The starting design is a 74-residue minibinder that lays its first helix across the strands of a CUB domain from human multiple epidermal growth factor-like domains protein 8. Every structure and binding effect described here is computed, and none has been tested at the bench.

Target sequence: CKGQRQVLREAPGFVTDGAGNYSVNGNCEWLIEAPSPQHRILLDFLFLDTECTYDYLFVYDGDSPRGPLLASLSGSTRPPPIEASSGKMLLHLFSDANYNLLGFNASFRFS

Starting binder: RLPEDLSARERDALGFFMAFVYFELRDNGEERDRDEIYEDAIDAVEEQFGGISEELREFMRDYFREAYAEFASQ

Predicted starting complex, target first:
Amino acid sequence: CKGQRQVLREAPGFVTDGAGNYSVNGNCEWLIEAPSPQHRILLDFLFLDTECTYDYLFVYDGDSPRGPLLASLSGSTRPPPIEASSGKMLLHLFSDANYNLLGFNASFRFS
Amino acid sequence: RLPEDLSARERDALGFFMAFVYFELRDNGEERDRDEIYEDAIDAVEEQFGGISEELREFMRDYFREAYAEFASQ
Repeated sequence: CKGQRQVLREAPGFVTDGAGNYSVNGNCEWLIEAPSPQHRILLDFLFLDTECTYDYLFVYDGDSPRGPLLASLSGSTRPPPIEASSGKMLLHLFSDANYNLLGFNASFRFS
Repeated sequence: RLPEDLSARERDALGFFMAFVYFELRDNGEERDRDEIYEDAIDAVEEQFGGISEELREFMRDYFREAYAEFASQ
């Protein structure tokens, strides 16, 4: 998932970095798109586990880092639910180190 | 080379800076001026996280110069 954005349009659904091989400094992106900008997107984490110093999961309202930053997540504490109001939510897993960790698993729904 | 006494806010700010630089170089690096990209990234950090120490700003500048040089070498 080197800079390749995965687009998710069917809810309820799940988003995860999986147990896959992230063997290089990586940028993994998921864009959740609701059917219209009037929908809200609720993201609810099942777990978050980043053990690298500079591994972060950034969550943006919209499809770009220039939009509102809803969360900057790291560590192993499960965050509270996150809501986007633009009809789009961008998740970006940024890794500055090479680890084979799960990272996160979250469910999402439109409202 | 990373400042060891960063607060949680400062660590998040640095991570965000690095992620922002990644997006800008990937999407706009061939079209935008290097210095404009850097200033946008700094501005974005300050908007989201507030002011940053001079030590952290120096690290961010050095990081950006290396990232840009690597980008430009491709």

Along that first helix, the binder's F16, M18 and A19 meet a hydrophobic patch formed by the target's F58, Y60, L69 and F94. Farther along, binder F20, F23 and E24 lie by the target loop carrying P65 and R66, while binder Y22 and R26 reach target N27 and E29. The second helix adds contacts with the target's R66 and L69. Each variant makes one mutation in the best design so far and is compared with it.

The thing to know about F to R at position 16 is that it is predicted to weaken the interaction greatly. The phenylalanine rests against the target's F58, Y60 and L69, whereas with arginine the binder cannot be placed reliably. A charge is probably costly to bury among such greasy neighbors.

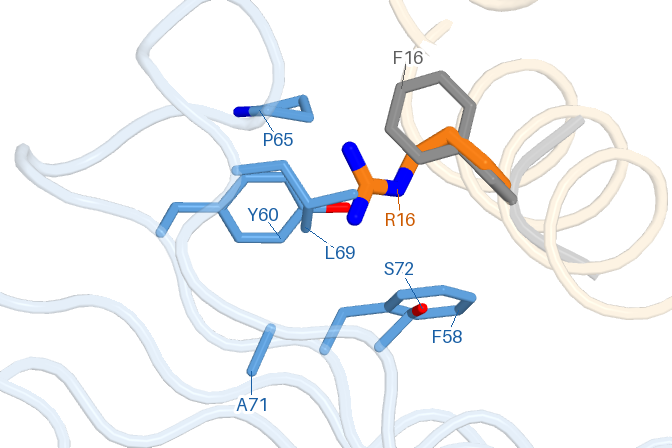
F to R at position 16, overlaid on the earlier pose near target F58, Y60 and L69, with the old side chain gray, the new one orange and target residues blue. Only one of the repeated predictions is pictured each time, with dashes for its possible hydrogen bonds; the text follows the consensus of the predictions, so the two can differ.

For F to I at position 23, the model expects binding to rise sharply. Both side chains touch the target's E29, P65 and H92, so the partners alone don't explain the gain. Elsewhere, binder E24 and D40 now nestle against target R66, while binder D12 loses its hydrogen bond to target S72. The smaller, branched side chain may let the helix settle more comfortably. I23 is carried forward.

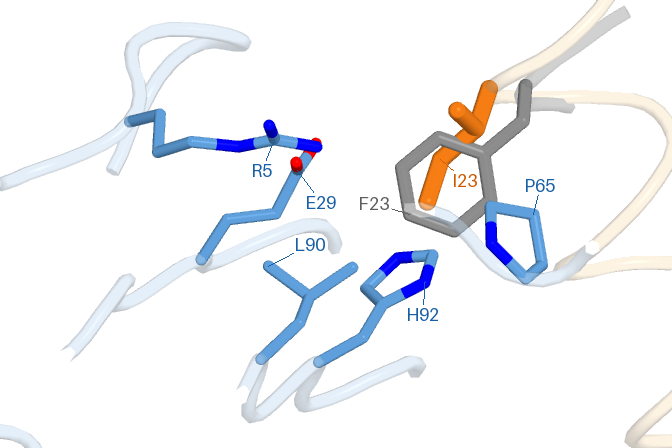
F to I at position 23, beside target E29, P65 and H92.

Changing A to F at position 19 should make binding much weaker. In the best design so far, the alanine's methyl group fits against target F58 and F94. The variant has no dependable docking arrangement, which suggests that the helix lies too close to the target here to make room for a ring.

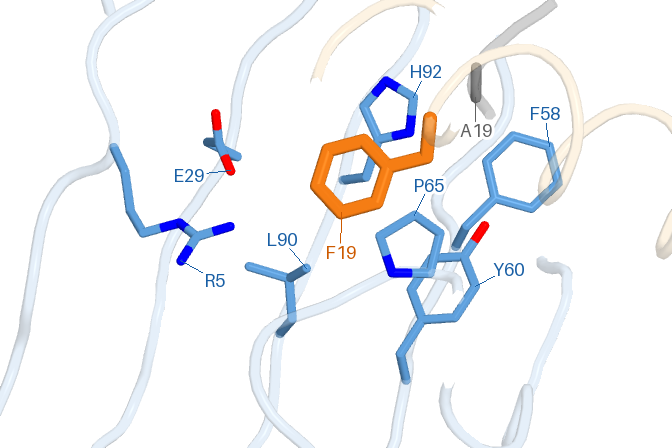
A to F at position 19, with target F58, Y60 and H92.

The predicted effect on affinity of E to Q at position 24 is strongly detrimental. Glutamate lies against target R66 and forms a salt bridge with it. Glutamine manages only a hydrogen bond, and binder D40 also loses its close packing with that arginine. Since glutamate and glutamine are nearly the same shape, the missing charge is the likely cause.

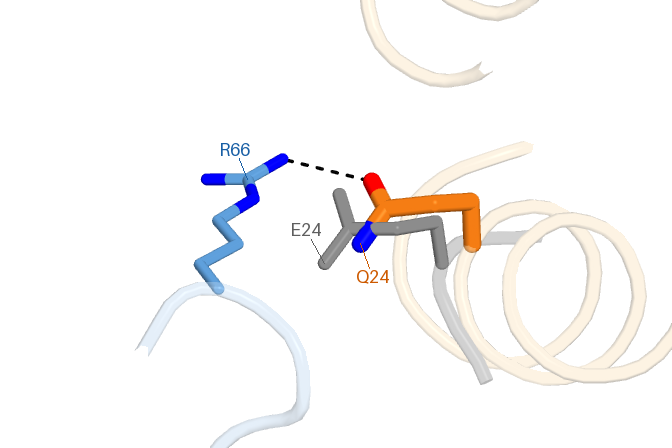
E to Q at position 24, next to target R66.

Going from F to A at position 49 is likely a wash. This second-helix phenylalanine leans on target L69, and alanine keeps no consistent contact with the target. That bit of packing appears dispensable, but with nothing gained, F49 stays.

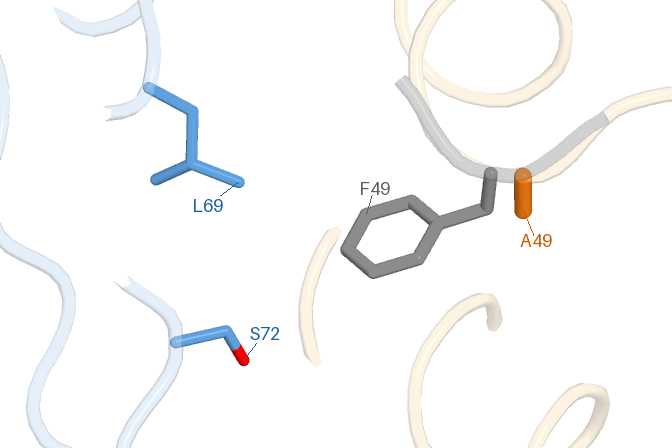
F to A at position 49, near target L69 and S72.

What matters about I to Q at position 23 is that it severely weakens the modeled interaction. Isoleucine tucks against the target's E29, P65 and H92, but with glutamine the binder's placement becomes uncertain. Both phenylalanine and isoleucine dock here, so the site seems to prefer a nonpolar surface to an amide that needs hydrogen-bond partners.

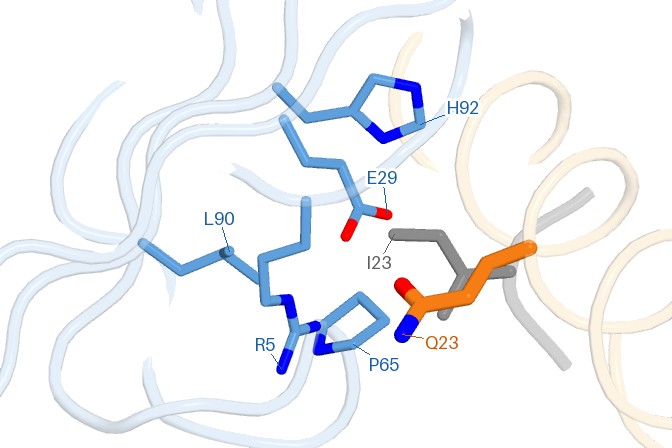
I to Q at position 23, among target E29, P65, L90 and H92.

For Y to R at position 22, the model expects binding to fall steeply. Tyrosine sits against target N27, and the arginine variant finds no convincing bound position. A flexible, charged chain may be a poor substitute for the flat ring, even with the target's acidic E29 nearby.

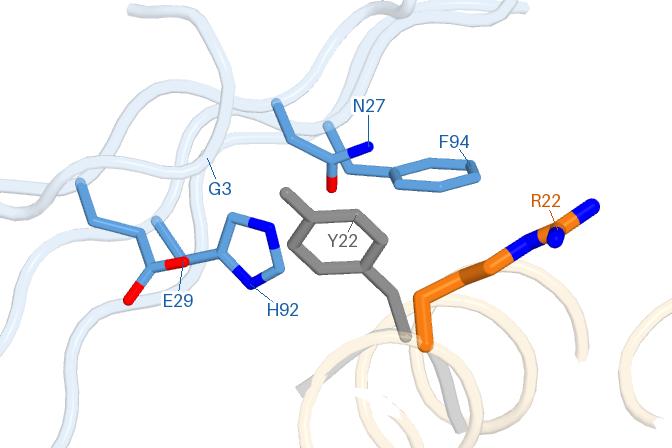
Y to R at position 22, overlaid on the earlier pose near target N27, E29 and F94.

Switching D to Y at position 40 should make binding weaker. Aspartate both touches target R66 and pairs with its charge. Tyrosine keeps the touch but gives up the salt bridge, and binder F20 loses its contact with R66 too. A ring apparently cannot make up for the lost attraction.

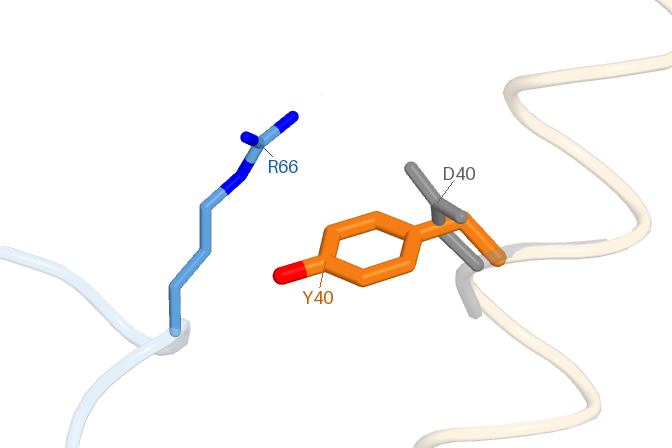
D to Y at position 40, beside target R66.

As for R to Y at position 11, no real effect on affinity is expected. The hydrogen bond to target Y56 comes from the binder's backbone, so it survives the swap. Tyrosine adds contact with target Y54 to no evident benefit, and R11 is retained.

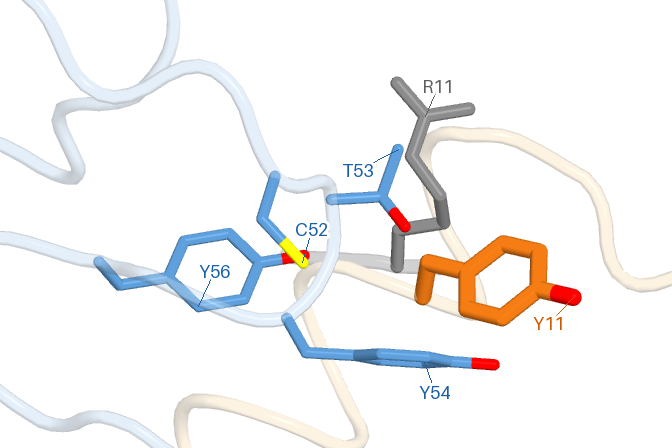
R to Y at position 11, with target Y54 and Y56.

Going from G to A at position 15 is likely an improvement. Glycine only grazes the target's Y56, F58 and F94, while alanine makes firm contact with Y56. The methyl group probably fills a small gap, and alanine also favors a helix more than glycine does. A15 joins I23 in the best design so far.

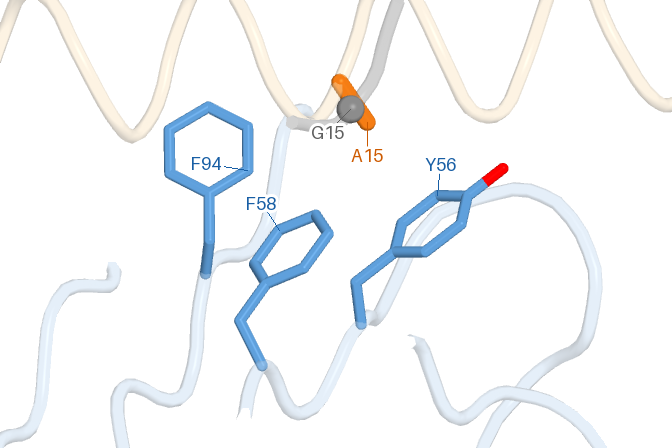
G to A at position 15, facing target Y56, F58 and F94.

The thing to know about R to D at position 32 is that it leaves the predicted interaction about where it was. This binder loop arginine sits close to target R66, positive beside positive. Aspartate removes that pairing but only brushes R66 and forms no salt bridge, perhaps explaining why so little changes. The mutation is not kept.

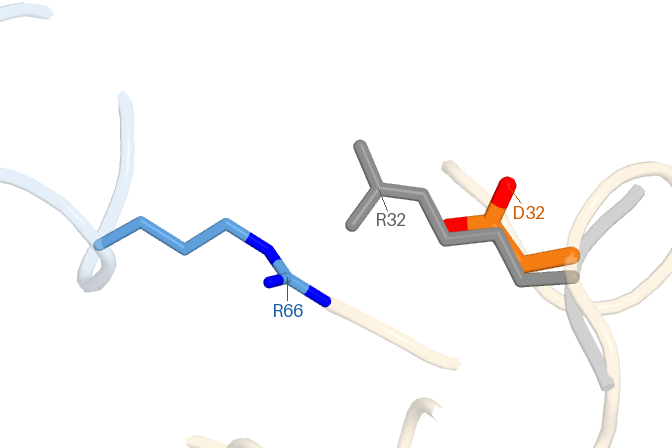
R to D at position 32, near target R66.

For F to W at position 49, the model expects binding to hold. Tryptophan rests on target L69 just as phenylalanine does, and binder A15 picks up contact with target F94. The larger ring finds no new partner of its own, and F49 remains.

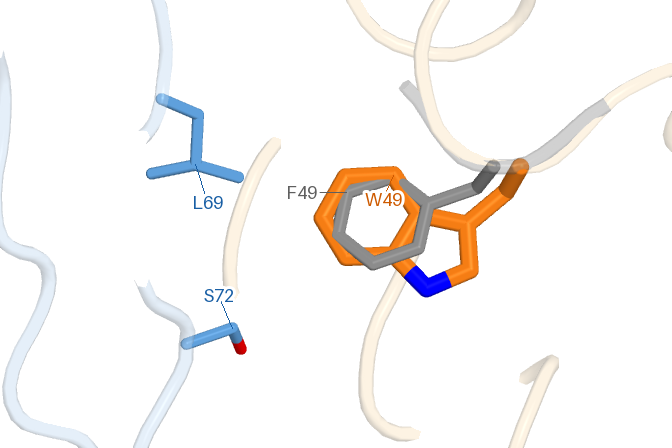
F to W at position 49, beside target L69 and S72.

Changing Y to E at position 22 should loosen binding. The ring's contact with target N27 disappears, and glutamate touches target F94 while approaching the similarly charged target E29. Repulsion may contribute, but arginine also fares poorly here, so losing the neutral aromatic ring is the explanation that fits both.

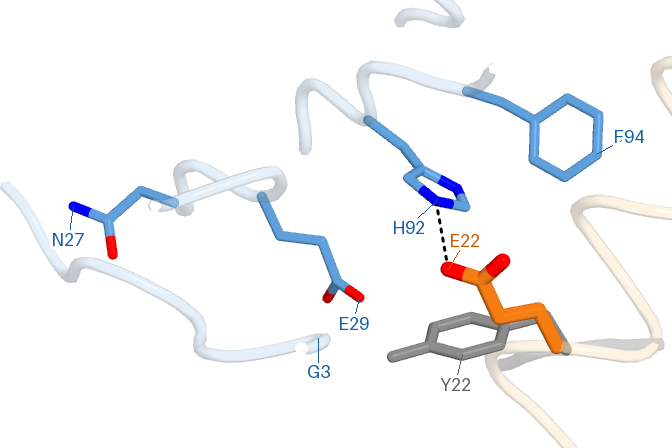
Y to E at position 22, with target N27, E29 and F94.

The expected effect on affinity of A to Y at position 15 is essentially nil. Tyrosine keeps alanine's contact with target Y56 and extends to target Y54 and F94. There is evidently room for a ring, though a methyl group may already supply most of the benefit. A15 stays.

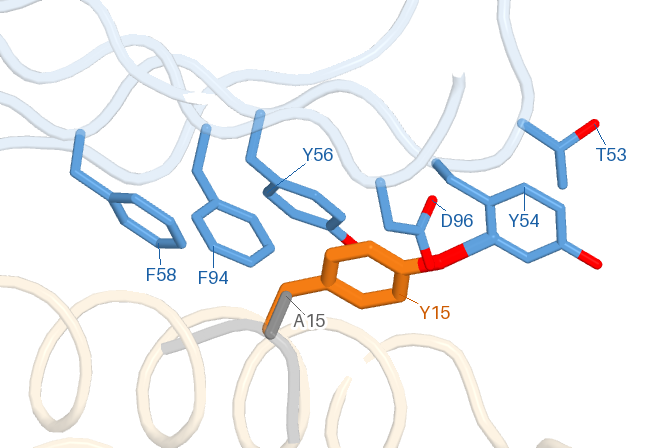
A to Y at position 15, among target Y54, Y56 and F94.

Going from M to I at position 18 is likely a setback. Either side chain reaches target F94, but with isoleucine the neighboring binder A19 no longer does. Branching close to the backbone may hold this turn of the helix away from the ring, where flexible methionine can adapt.

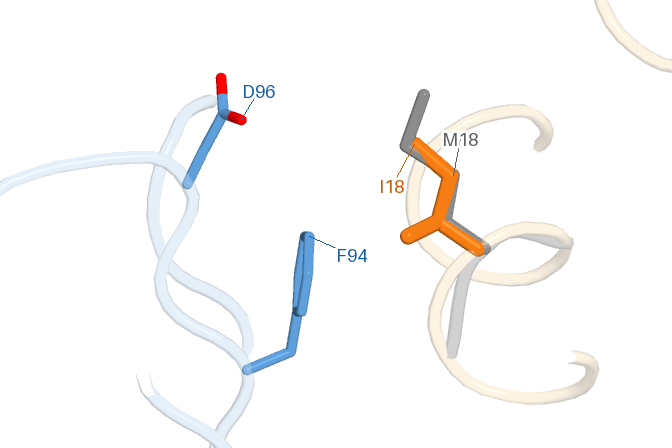
M to I at position 18, near target F94 and D96.

What matters about E to L at position 24 is that it is predicted to weaken the interaction substantially. The salt bridge to target R66 gives way to a glancing touch. Packing is also lost between binder I23 and target E29, and between binder D40 and target R66. Together with the glutamine variant, this points to a need for negative charge.

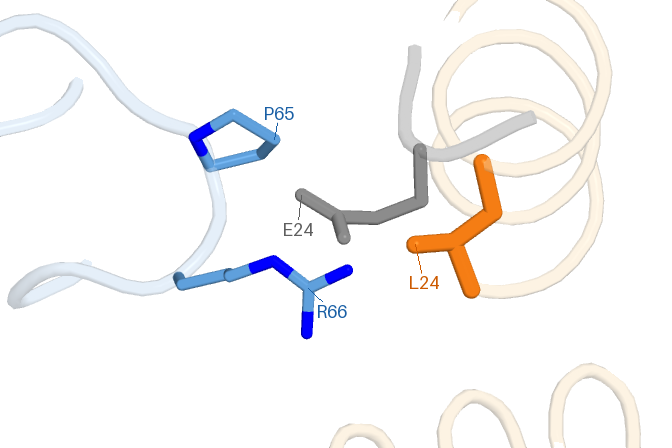
E to L at position 24, beside target P65 and R66.

For F to M at position 49, the model expects binding to stay level. Methionine trades steady contact with target L69 for faint contact with target F58, L69 and S72, while binder A15 gains target F94. As with alanine and tryptophan, the position seems forgiving, and the mutation is left behind.

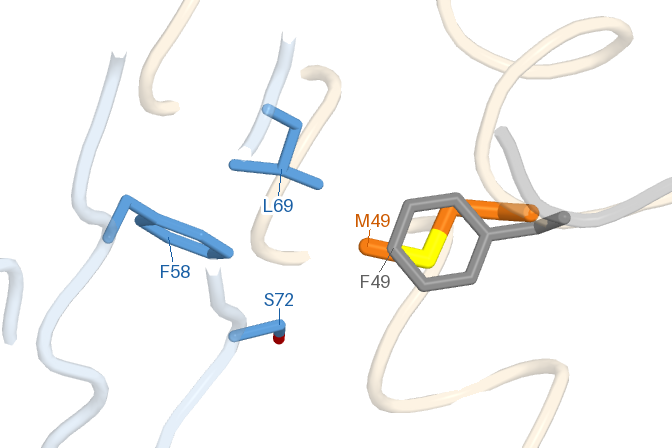
F to M at position 49, with target F58, L69 and S72.

Switching R to Y at position 26 should make binding far weaker. Despite lying near the target's positive R5, arginine forms a salt bridge with target E29 and a hydrogen bond to the backbone of target G3. Tyrosine makes no lasting contact. Binder D27 also ends up near the like charge of target E29, and binder D40 loses its packing and salt bridge with target R66, suggesting that R26 helps position the whole binder.

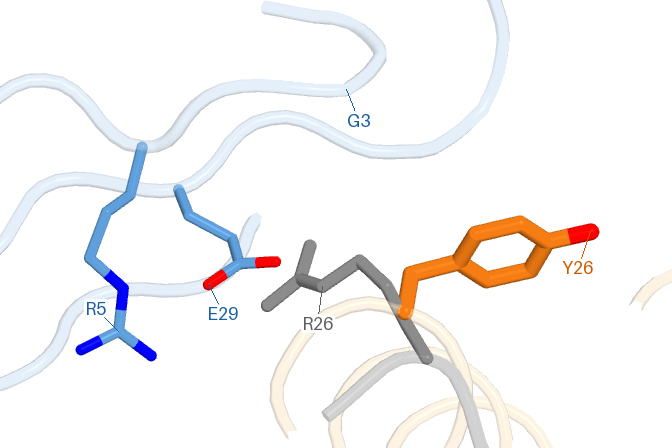
R to Y at position 26, near target G3, R5 and E29.

The best design overall carries F to I at position 23 and G to A at position 15. Its interface is modeled with confidence, and it is predicted to bind far better than the start.

Final binder: RLPEDLSARERDALAFFMAFVYIELRDNGEERDRDEIYEDAIDAVEEQFGGISEELREFMRDYFREAYAEFASQ

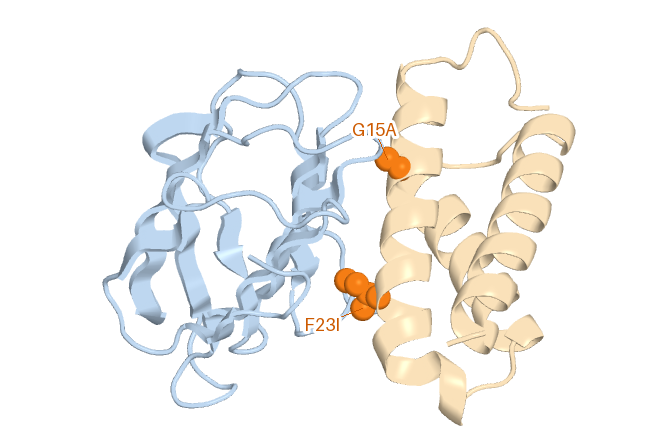
The final complex, with the target pale blue, the binder pale orange and the binder's changed side chains, A15 and I23, as orange spheres.

Against this target, the predictions favor a helix with a closely fitted hydrophobic face. On the binder, that means phenylalanine at 16, flexible methionine at 18, a small residue at 19, tyrosine at 22 and compact, nonpolar isoleucine at 23. Position 15 prefers alanine to glycine and also accepts tyrosine. Around that face, the predictions favor matched charges: acids at 24 and 40 for the target's R66, and arginine at 26 for its E29 and G3 backbone.

Binder positions 11, 32 and 49 tolerate the substitutions tried. The changes the predictions warn against are arginine at 16, either charge at 22, isoleucine at 18, bulk at 19, a polar side chain at 23, and giving up any of the salt bridges.